User: The target is a tail assembly chaperone.

Target sequence: MDILVGIKGNTFKMVFNLKVFRTLGKVWNLPSLPEVMERVSLIENIESGSFEVYEVLYDLIFQAIDCCPGNQIKISKEEIENLEISELMELAQGMTEGITASFPDSKTEEDTEKKITAPEN

Starting minibinder: SMKEELEGLEKMLKELEARMATLRAAVKKAKAEGDEEGYEKFSKALLGTTVQYKLPKQVFSELFAEYNS

Computed backbone of the complex, before any changes:
Amino acid sequence: MDILVGIKGNTFKMVFNLKVFRTLGKVWNLPSLPEVMERVSLIENIESGSFEVYEVLYDLIFQAIDCCPGNQIKISKEEIENLEISELMELAQGMTEGITASFPDSKTEEDTEKKITAPEN
Amino acid sequence: SMKEELEGLEKMLKELEARMATLRAAVKKAKAEGDEEGYEKFSKALLGTTVQYKLPKQVFSELFAEYNS
Repeated sequence: MDILVGIKGNTFKMVFNLKVFRTLGKVWNLPSLPEVMERVSLIENIESGSFEVYEVLYDLIFQAIDCCPGNQIKISKEEIENLEISELMELAQGMTEGITASFPDSKTEEDTEKKITAPEN
Repeated sequence: SMKEELEGLEKMLKELEARMATLRAAVKKAKAEGDEEGYEKFSKALLGTTVQYKLPKQVFSELFAEYNS
């Protein structure tokens, strides 16, 4: 399932498949998928402001777009790195929302709260 | 090897599942005790951990399918 994000008024498709993460392994010189996924998990610390976390985020965004067939407009990693912080955060939020919506068995905090406390419809 | 990669991903997924289970229990406790600060904190952590789980889960599924093809 394709995830759609907007960058500078253009729509891009992302994928999060084996090719993306194997390619990140090559880019990061990591020998295995578990190590790649561990590095990807650094993104949960985006609020720290760490340069390493931003680099992981840039690489993931770029590779998810670059590995996705059917994008009509190309984007470079440099263009992603030159985004203003607010633009990058919107992009990261859109990516996160797309990941959440695209995979089965998603359970949200709100749904759990509603089930426990909300009256019947 | 793919087998070693599958085993490593499986360990990672089990650790995230355990962390999600712990956070679910913390959310329940905070709600039962009326701890609004704890409820917000643990709910946010639970959501974030759930998102972190979905990517390696997808990778594991695709690798497992490849390994058994």

Model: All structures and binding effects here are computed predictions, not experimental measurements.

User: What happens when the binder takes M12L, K54H and E62W?

Model: This mutant scores far below the starting design. Originally, binder Met12 rests against target Met37 and Glu38, Lys54 lies on target Thr100 and Phe103, and Glu62 hydrogen-bonds to the backbone of target Leu18. The mutant cannot be placed reliably, so its contacts are unknown and no single substitution can be blamed.

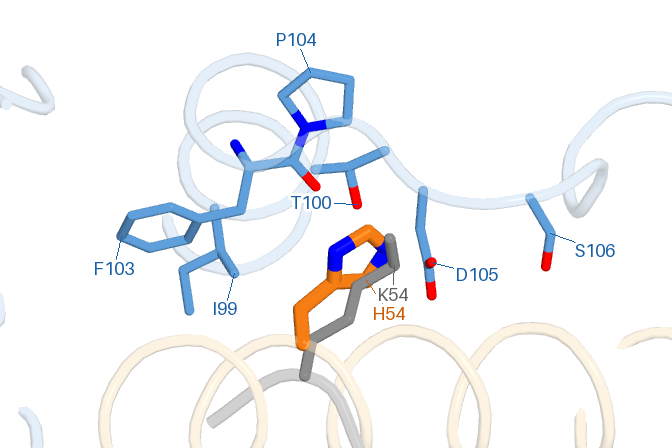
K54H near target Thr100 and Phe103, with the old side chain gray, the new one orange and target residues blue. Here and below, any dashes link polar atoms that lie close in one sampled model; a bond that most other predictions lack is treated as absent in the text.

User: What about S43Y, Q52Y and V59Q?

Model: They are predicted to be very damaging, so the starting design stays. In the binder's second helix, Val59 sits against target Phe21, Leu33 and Met37. Gln59 gains backbone hydrogen bonds but leaves target Leu33, and a polar amide may suit this greasy patch poorly. Binder Tyr52 trades target Ser41 for Val40 and Ile43, while Tyr43 only grazes the target.

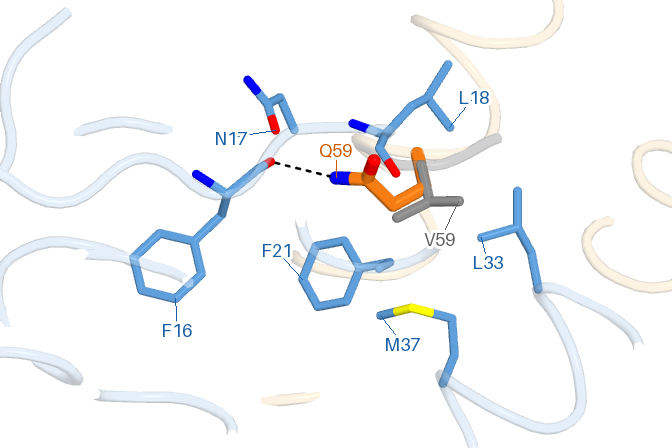
V59Q among target Phe16, Leu18, Phe21, Leu33 and Met37.

User: How do L9F, M12Q and E66P fare?

Model: The mutant is much less likely to bind, by the model, and has no dependable placement. Binder Leu9 and Met12 previously shared a surface around target Met37, and Glu66 formed a salt bridge with target Arg22. Added bulk, added polarity or a helix-breaking proline could each be responsible.

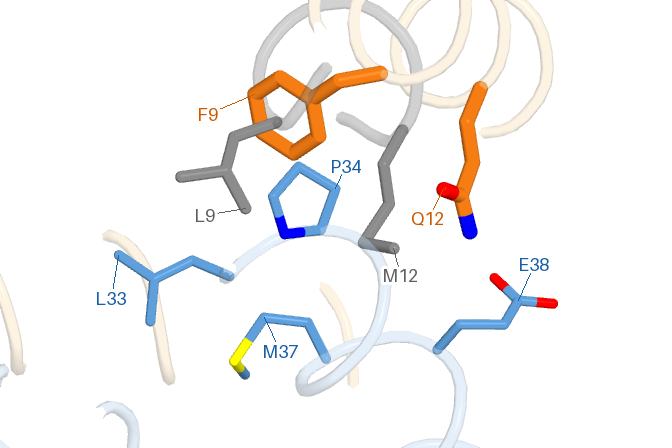
L9F and M12Q overlaid on the earlier pose, beside target Leu33, Pro34, Met37 and Glu38.

User: And E5R with L55E?

Model: The pair heavily underperforms the starting design in silico, leaving the binder's position uncertain. Binder Glu5 had hydrogen-bonded to the backbone of target Leu33, and Leu55 had nestled against target Phe16 and Ile99. Reversing the first residue's charge and burying a charge at the second are both plausible costs.

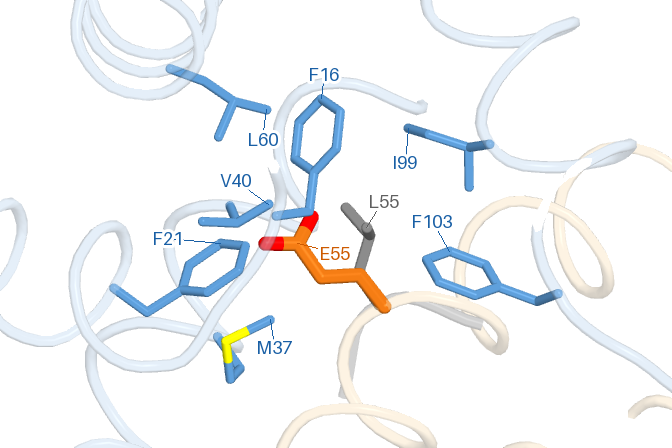
L55E overlaid on the earlier pose, near target Phe16, Phe21 and Ile99.

User: What do V51T, Q52T and K57R do?

Model: They score above the starting design and are carried forward. Binder Thr51 keeps target Thr96 and adds Ile99. Thr52 retains the glutamine's contacts and gains a hydrogen bond to target Glu44. Arg57 forms a salt bridge with target Asp105, where lysine had no lasting partner. Any of these may contribute.

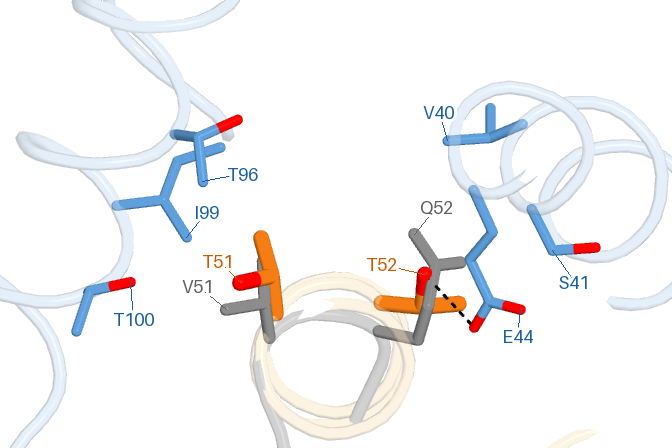
V51T and Q52T beside target Ser41, Glu44, Thr96 and Ile99.

User: How about K44Q and P56I?

Model: This mutant is superior by the score and becomes the best design so far. Binder Gln44 gives up a salt bridge with target Glu47, while Ile56 touches target Met37 just as proline did. Elsewhere, binder Met12 gains target Pro34 and Glu38. Removing a proline may steady the second helix, though that substitution is not tested alone.

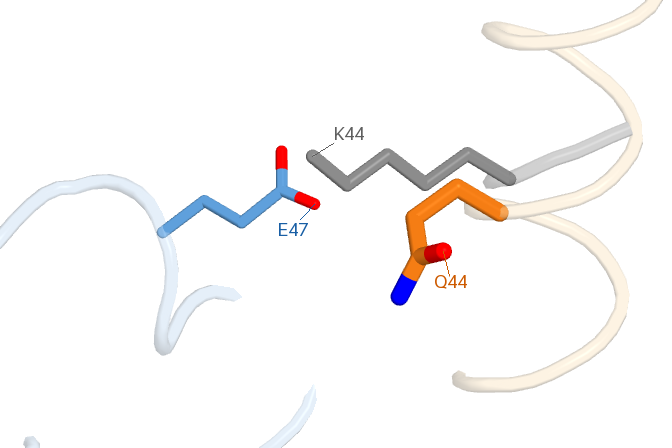
K44Q next to target Glu47.

User: What comes of T49D, T52Y and E66V?

Model: They are predicted to be tolerated, with no clear gain, and are not kept. Binder Asp49 puts a like charge near target Glu44, and Val66 loses the salt bridge to target Arg22, which binder Glu5 picks up. Tyr52 hydrogen-bonds to the backbone of target Met37 instead of to Glu44. Gains and losses may cancel.

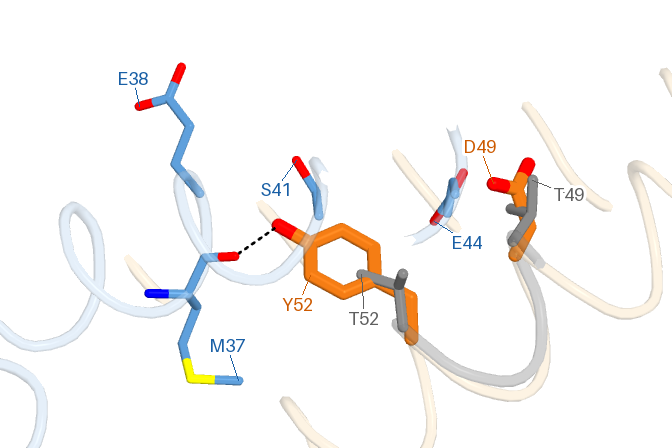
T52Y and T49D near target Met37, Ser41 and Glu44.

User: And R24T, S43V and G48K?

Model: The mutant scores about level with the best design so far, which stays. Binder positions 24 and 43 have no persistent target contact before or after. Lys48 leans on target Glu44, which glycine only brushed, and the binder shifts without an evident benefit.

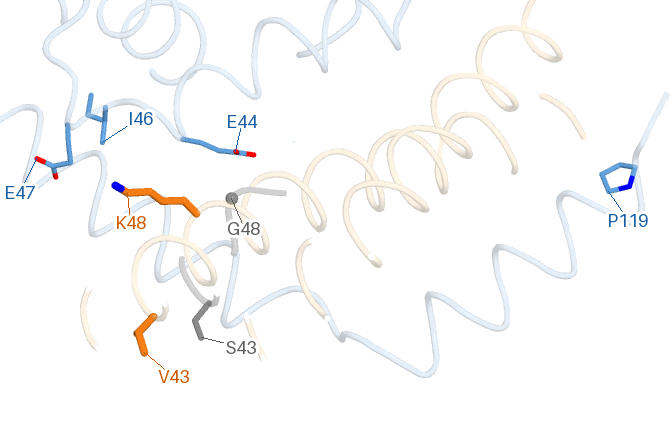
G48K and S43V with target Glu44, Ile46 and Glu47.

User: What is the effect of M12Y, T49V and L55F?

Model: Performance is much the same in silico, so none is retained. Binder Phe55 keeps leucine's hydrophobic partners and adds target Val40 and Leu60, suggesting room for a ring. Tyr12 loses target Pro34 but hydrogen-bonds to target Ser41, and Val49, like threonine, skims target Glu44. Lost packing by binder Leu9 and Thr52 may offset the additions.

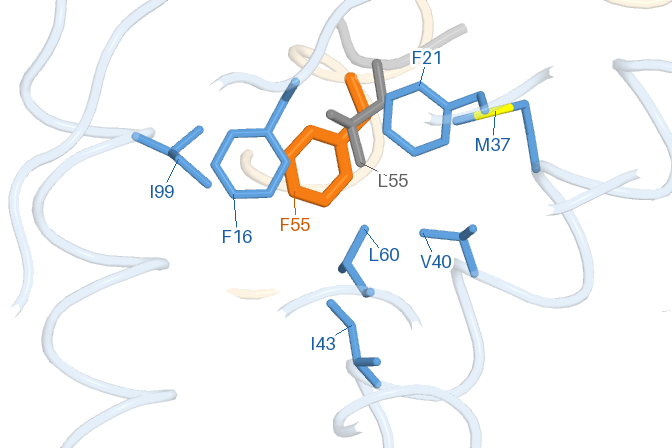
L55F among target Phe16, Phe21, Val40, Leu60 and Ile99.

User: How does a mutant with T52R, Q58K and L63S compare?

Model: It is inferior by the score. Binder Arg52 loses threonine's hold on target Glu44, and binder Arg19 loses its salt bridge there too. Small, polar Ser63 scarcely reaches target Leu18 and Leu33, which leucine covered. Lys58 adds target Phe16 and Asn17, apparently too little to compensate.

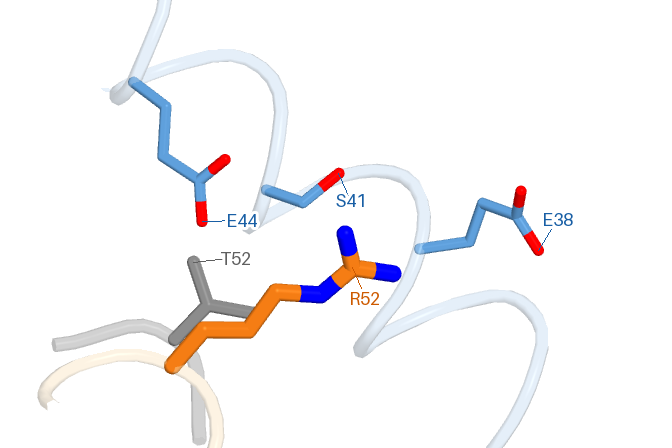
T52R beside target Glu38, Ser41 and Glu44.

User: What about G48L, T49V and K54V?

Model: This mutant is more likely to bind, by the model, and is now the best design so far. Binder Leu48 and Val49 turn glancing contacts with target Glu44 into packing, and Leu48 also reaches target Ile46. Val54 loses lysine's backbone hydrogen bonds but stays on target Ile99 and Phe103, and binder Thr50 and Tyr53 join it at that ring. Broader nonpolar coverage may explain the gain, although Val49 also appeared in a neutral mutant.

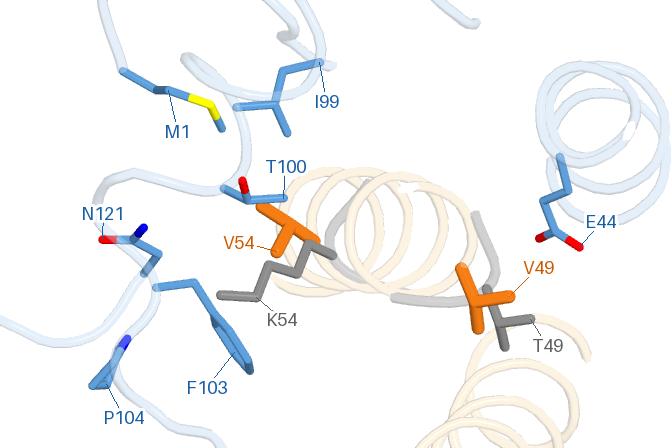
K54V and T49V with target Glu44, Ile99, Thr100 and Phe103.

User: What happens with Q58W, S61N and E62F?

Model: The mutant scores far below the best design so far. Binder Phe62 cannot make glutamate's hydrogen bond to the backbone of target Leu18. Trp58 leaves target Met1 for Phe16, Asn17, Phe21 and Phe103, while Asn61 hardly engages. The binder shifts and its Glu5 loses the bond to target Leu33, so the new bulk may dislodge existing anchors.

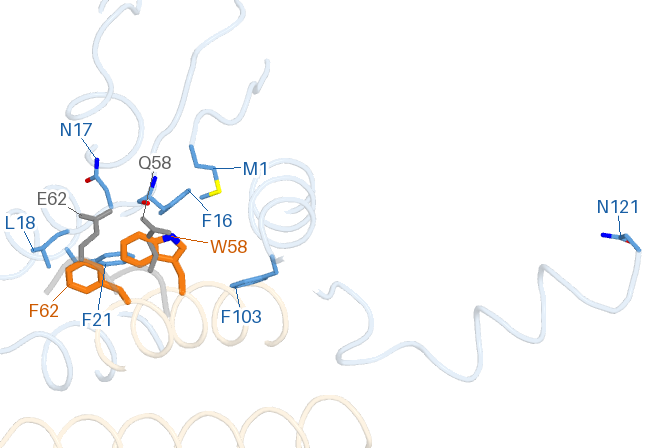
Q58W and E62F near target Phe16, Asn17, Leu18 and Phe103.

User: And E5K, Y53F and E66D?

Model: These are predicted to be strongly damaging. Binder Phe53 still meets target Phe103, and Asp66 still pairs with target Arg22. Lys5, however, retains only target Pro34, losing Ser32 and the backbone bond to Leu33. That makes E5K the likeliest cause: a carboxylate can accept a hydrogen bond from an exposed amide at the start of a target helix, and lysine cannot.

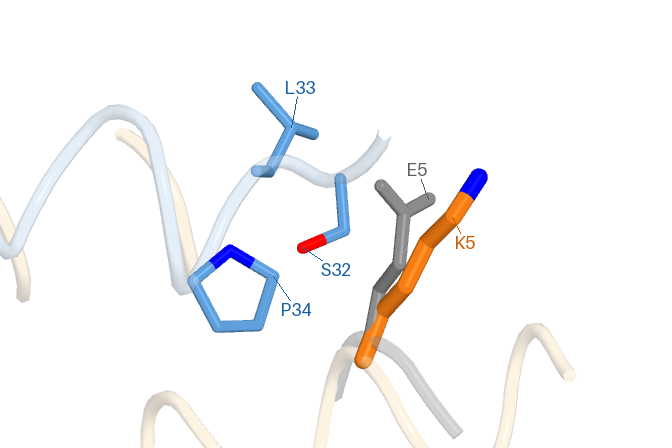
E5K beside target Ser32, Leu33 and Pro34.

User: How do M20E, V59L and L63Y turn out?

Model: They underperform in silico. Binder Glu20 loses methionine's contact with target Phe103. Leu59 and Tyr63 keep their predecessors' partners and add target Leu18, yet binder Glu5 comes away from target Leu33. The larger side chains may crowd this patch, though their effect cannot be separated from that of M20E.

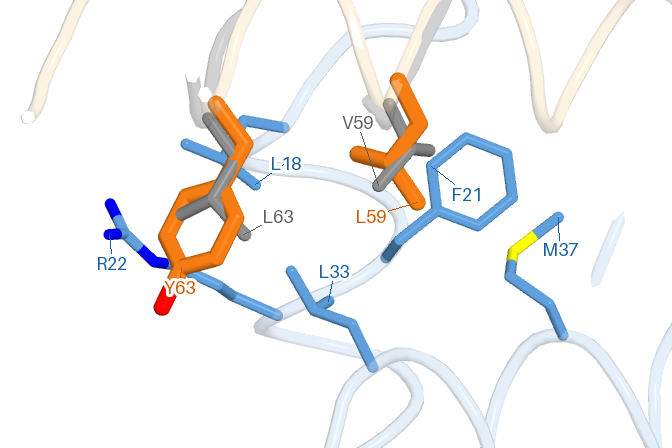
V59L and L63Y against target Leu18, Phe21, Leu33 and Met37.

User: What do R24Q, Q58L and E62F give?

Model: The mutant is less likely to bind, by the model. Binder position 24 remains off the interface, and Leu58 adds target Ile99 and Phe103. Phe62 lies on target Asn17 and Leu18 but again lacks the backbone hydrogen bond, which suggests that packing is a poor replacement for it.

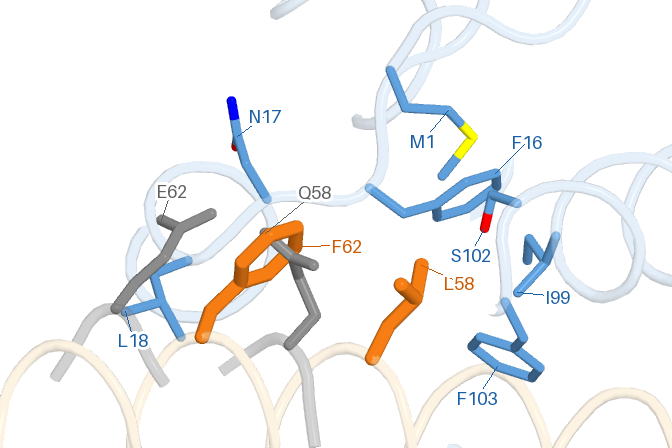
E62F and Q58L with target Asn17, Leu18, Ile99 and Phe103.

User: What about Y53W and R57Q?

Model: The pair is roughly equal by the score and is not adopted. Binder Trp53 meets target Phe103 as tyrosine did. Arg57 no longer has its salt bridge in the best design so far and only brushes target Phe103, so Gln57 probably forfeits little by making no stable contact.

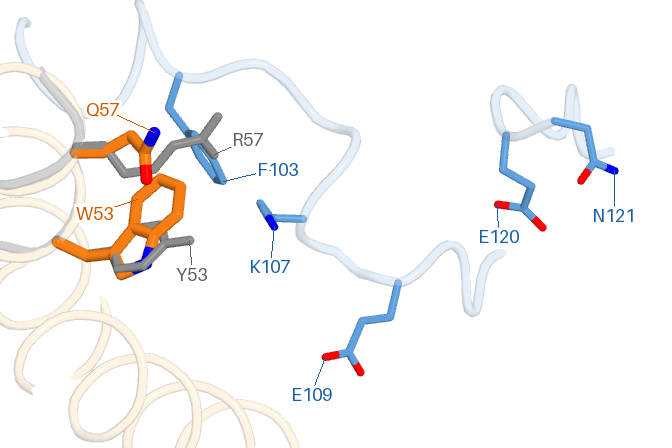
Y53W and R57Q near target Phe103.

User: And E5Y, R24V and L48V?

Model: This mutant scores far below the best design so far, and its bound arrangement is unresolved. Binder Glu5 had bonded to the backbone of target Leu33, Leu48 had covered target Glu44 and Ile46, and Arg24 had no regular partner. Losing Glu5 is a plausible cause, consistent with the arginine and lysine mutants, but shortening Leu48 may also matter.

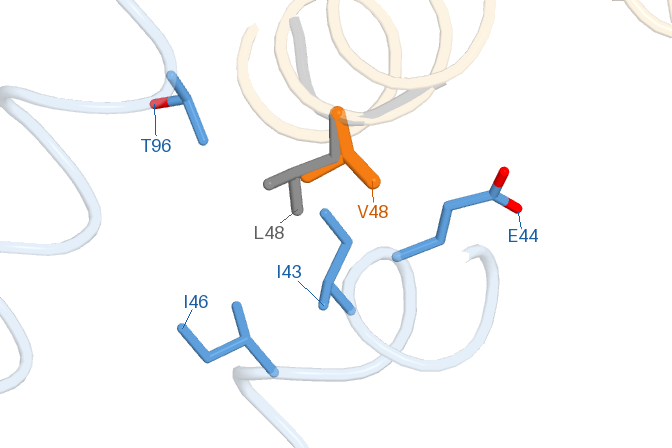
L48V overlaid on the earlier pose, near target Ile43, Glu44 and Ile46.

User: Which design is best overall?

Model: The design carrying K44Q, G48L, T49V, V51T, Q52T, K54V, P56I and K57R scores far above the start, and its interface is predicted with confidence.

Final sequence: SMKEELEGLEKMLKELEARMATLRAAVKKAKAEGDEEGYEKFSQALLLVTTTYVLIRQVFSELFAEYNS

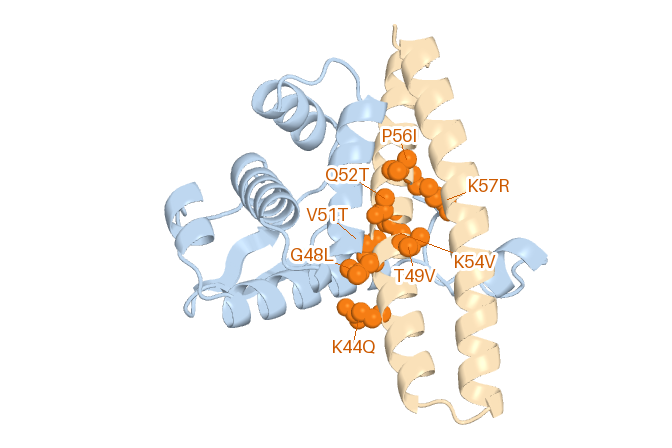
The final complex, with the target pale blue, the binder pale orange and side chains that differ from the start as orange spheres.

User: What does this target want from a binder?

Model: The predictions favor glutamates at binder positions 5 and 62, bonding to the backbones of target Leu33 and Leu18. Every mutant replacing either scores lower, although each carries other substitutions too.

They also favor hydrophobic side chains at binder positions 9, 12, 55, 56, 59 and 63, covering target Phe16, Phe21, Leu33, Met37 and Ile99. Binder Met20, Val54 and an aromatic residue at 53 surround target Phe103. Around target Glu44, the preferred design combines packing from binder Leu48 and Val49 with a hydrogen bond from Thr52 and a salt bridge from Arg19. The binder's Glu66 salt bridge looks dispensable, and rings at 12, 52 and 55 can be tolerated in some combinations.

The predictions argue against proline in the binder's second helix, polar or charged residues at 55, 59 and 63, and extra bulk that gains contacts at the expense of the glutamates' backbone hydrogen bonds.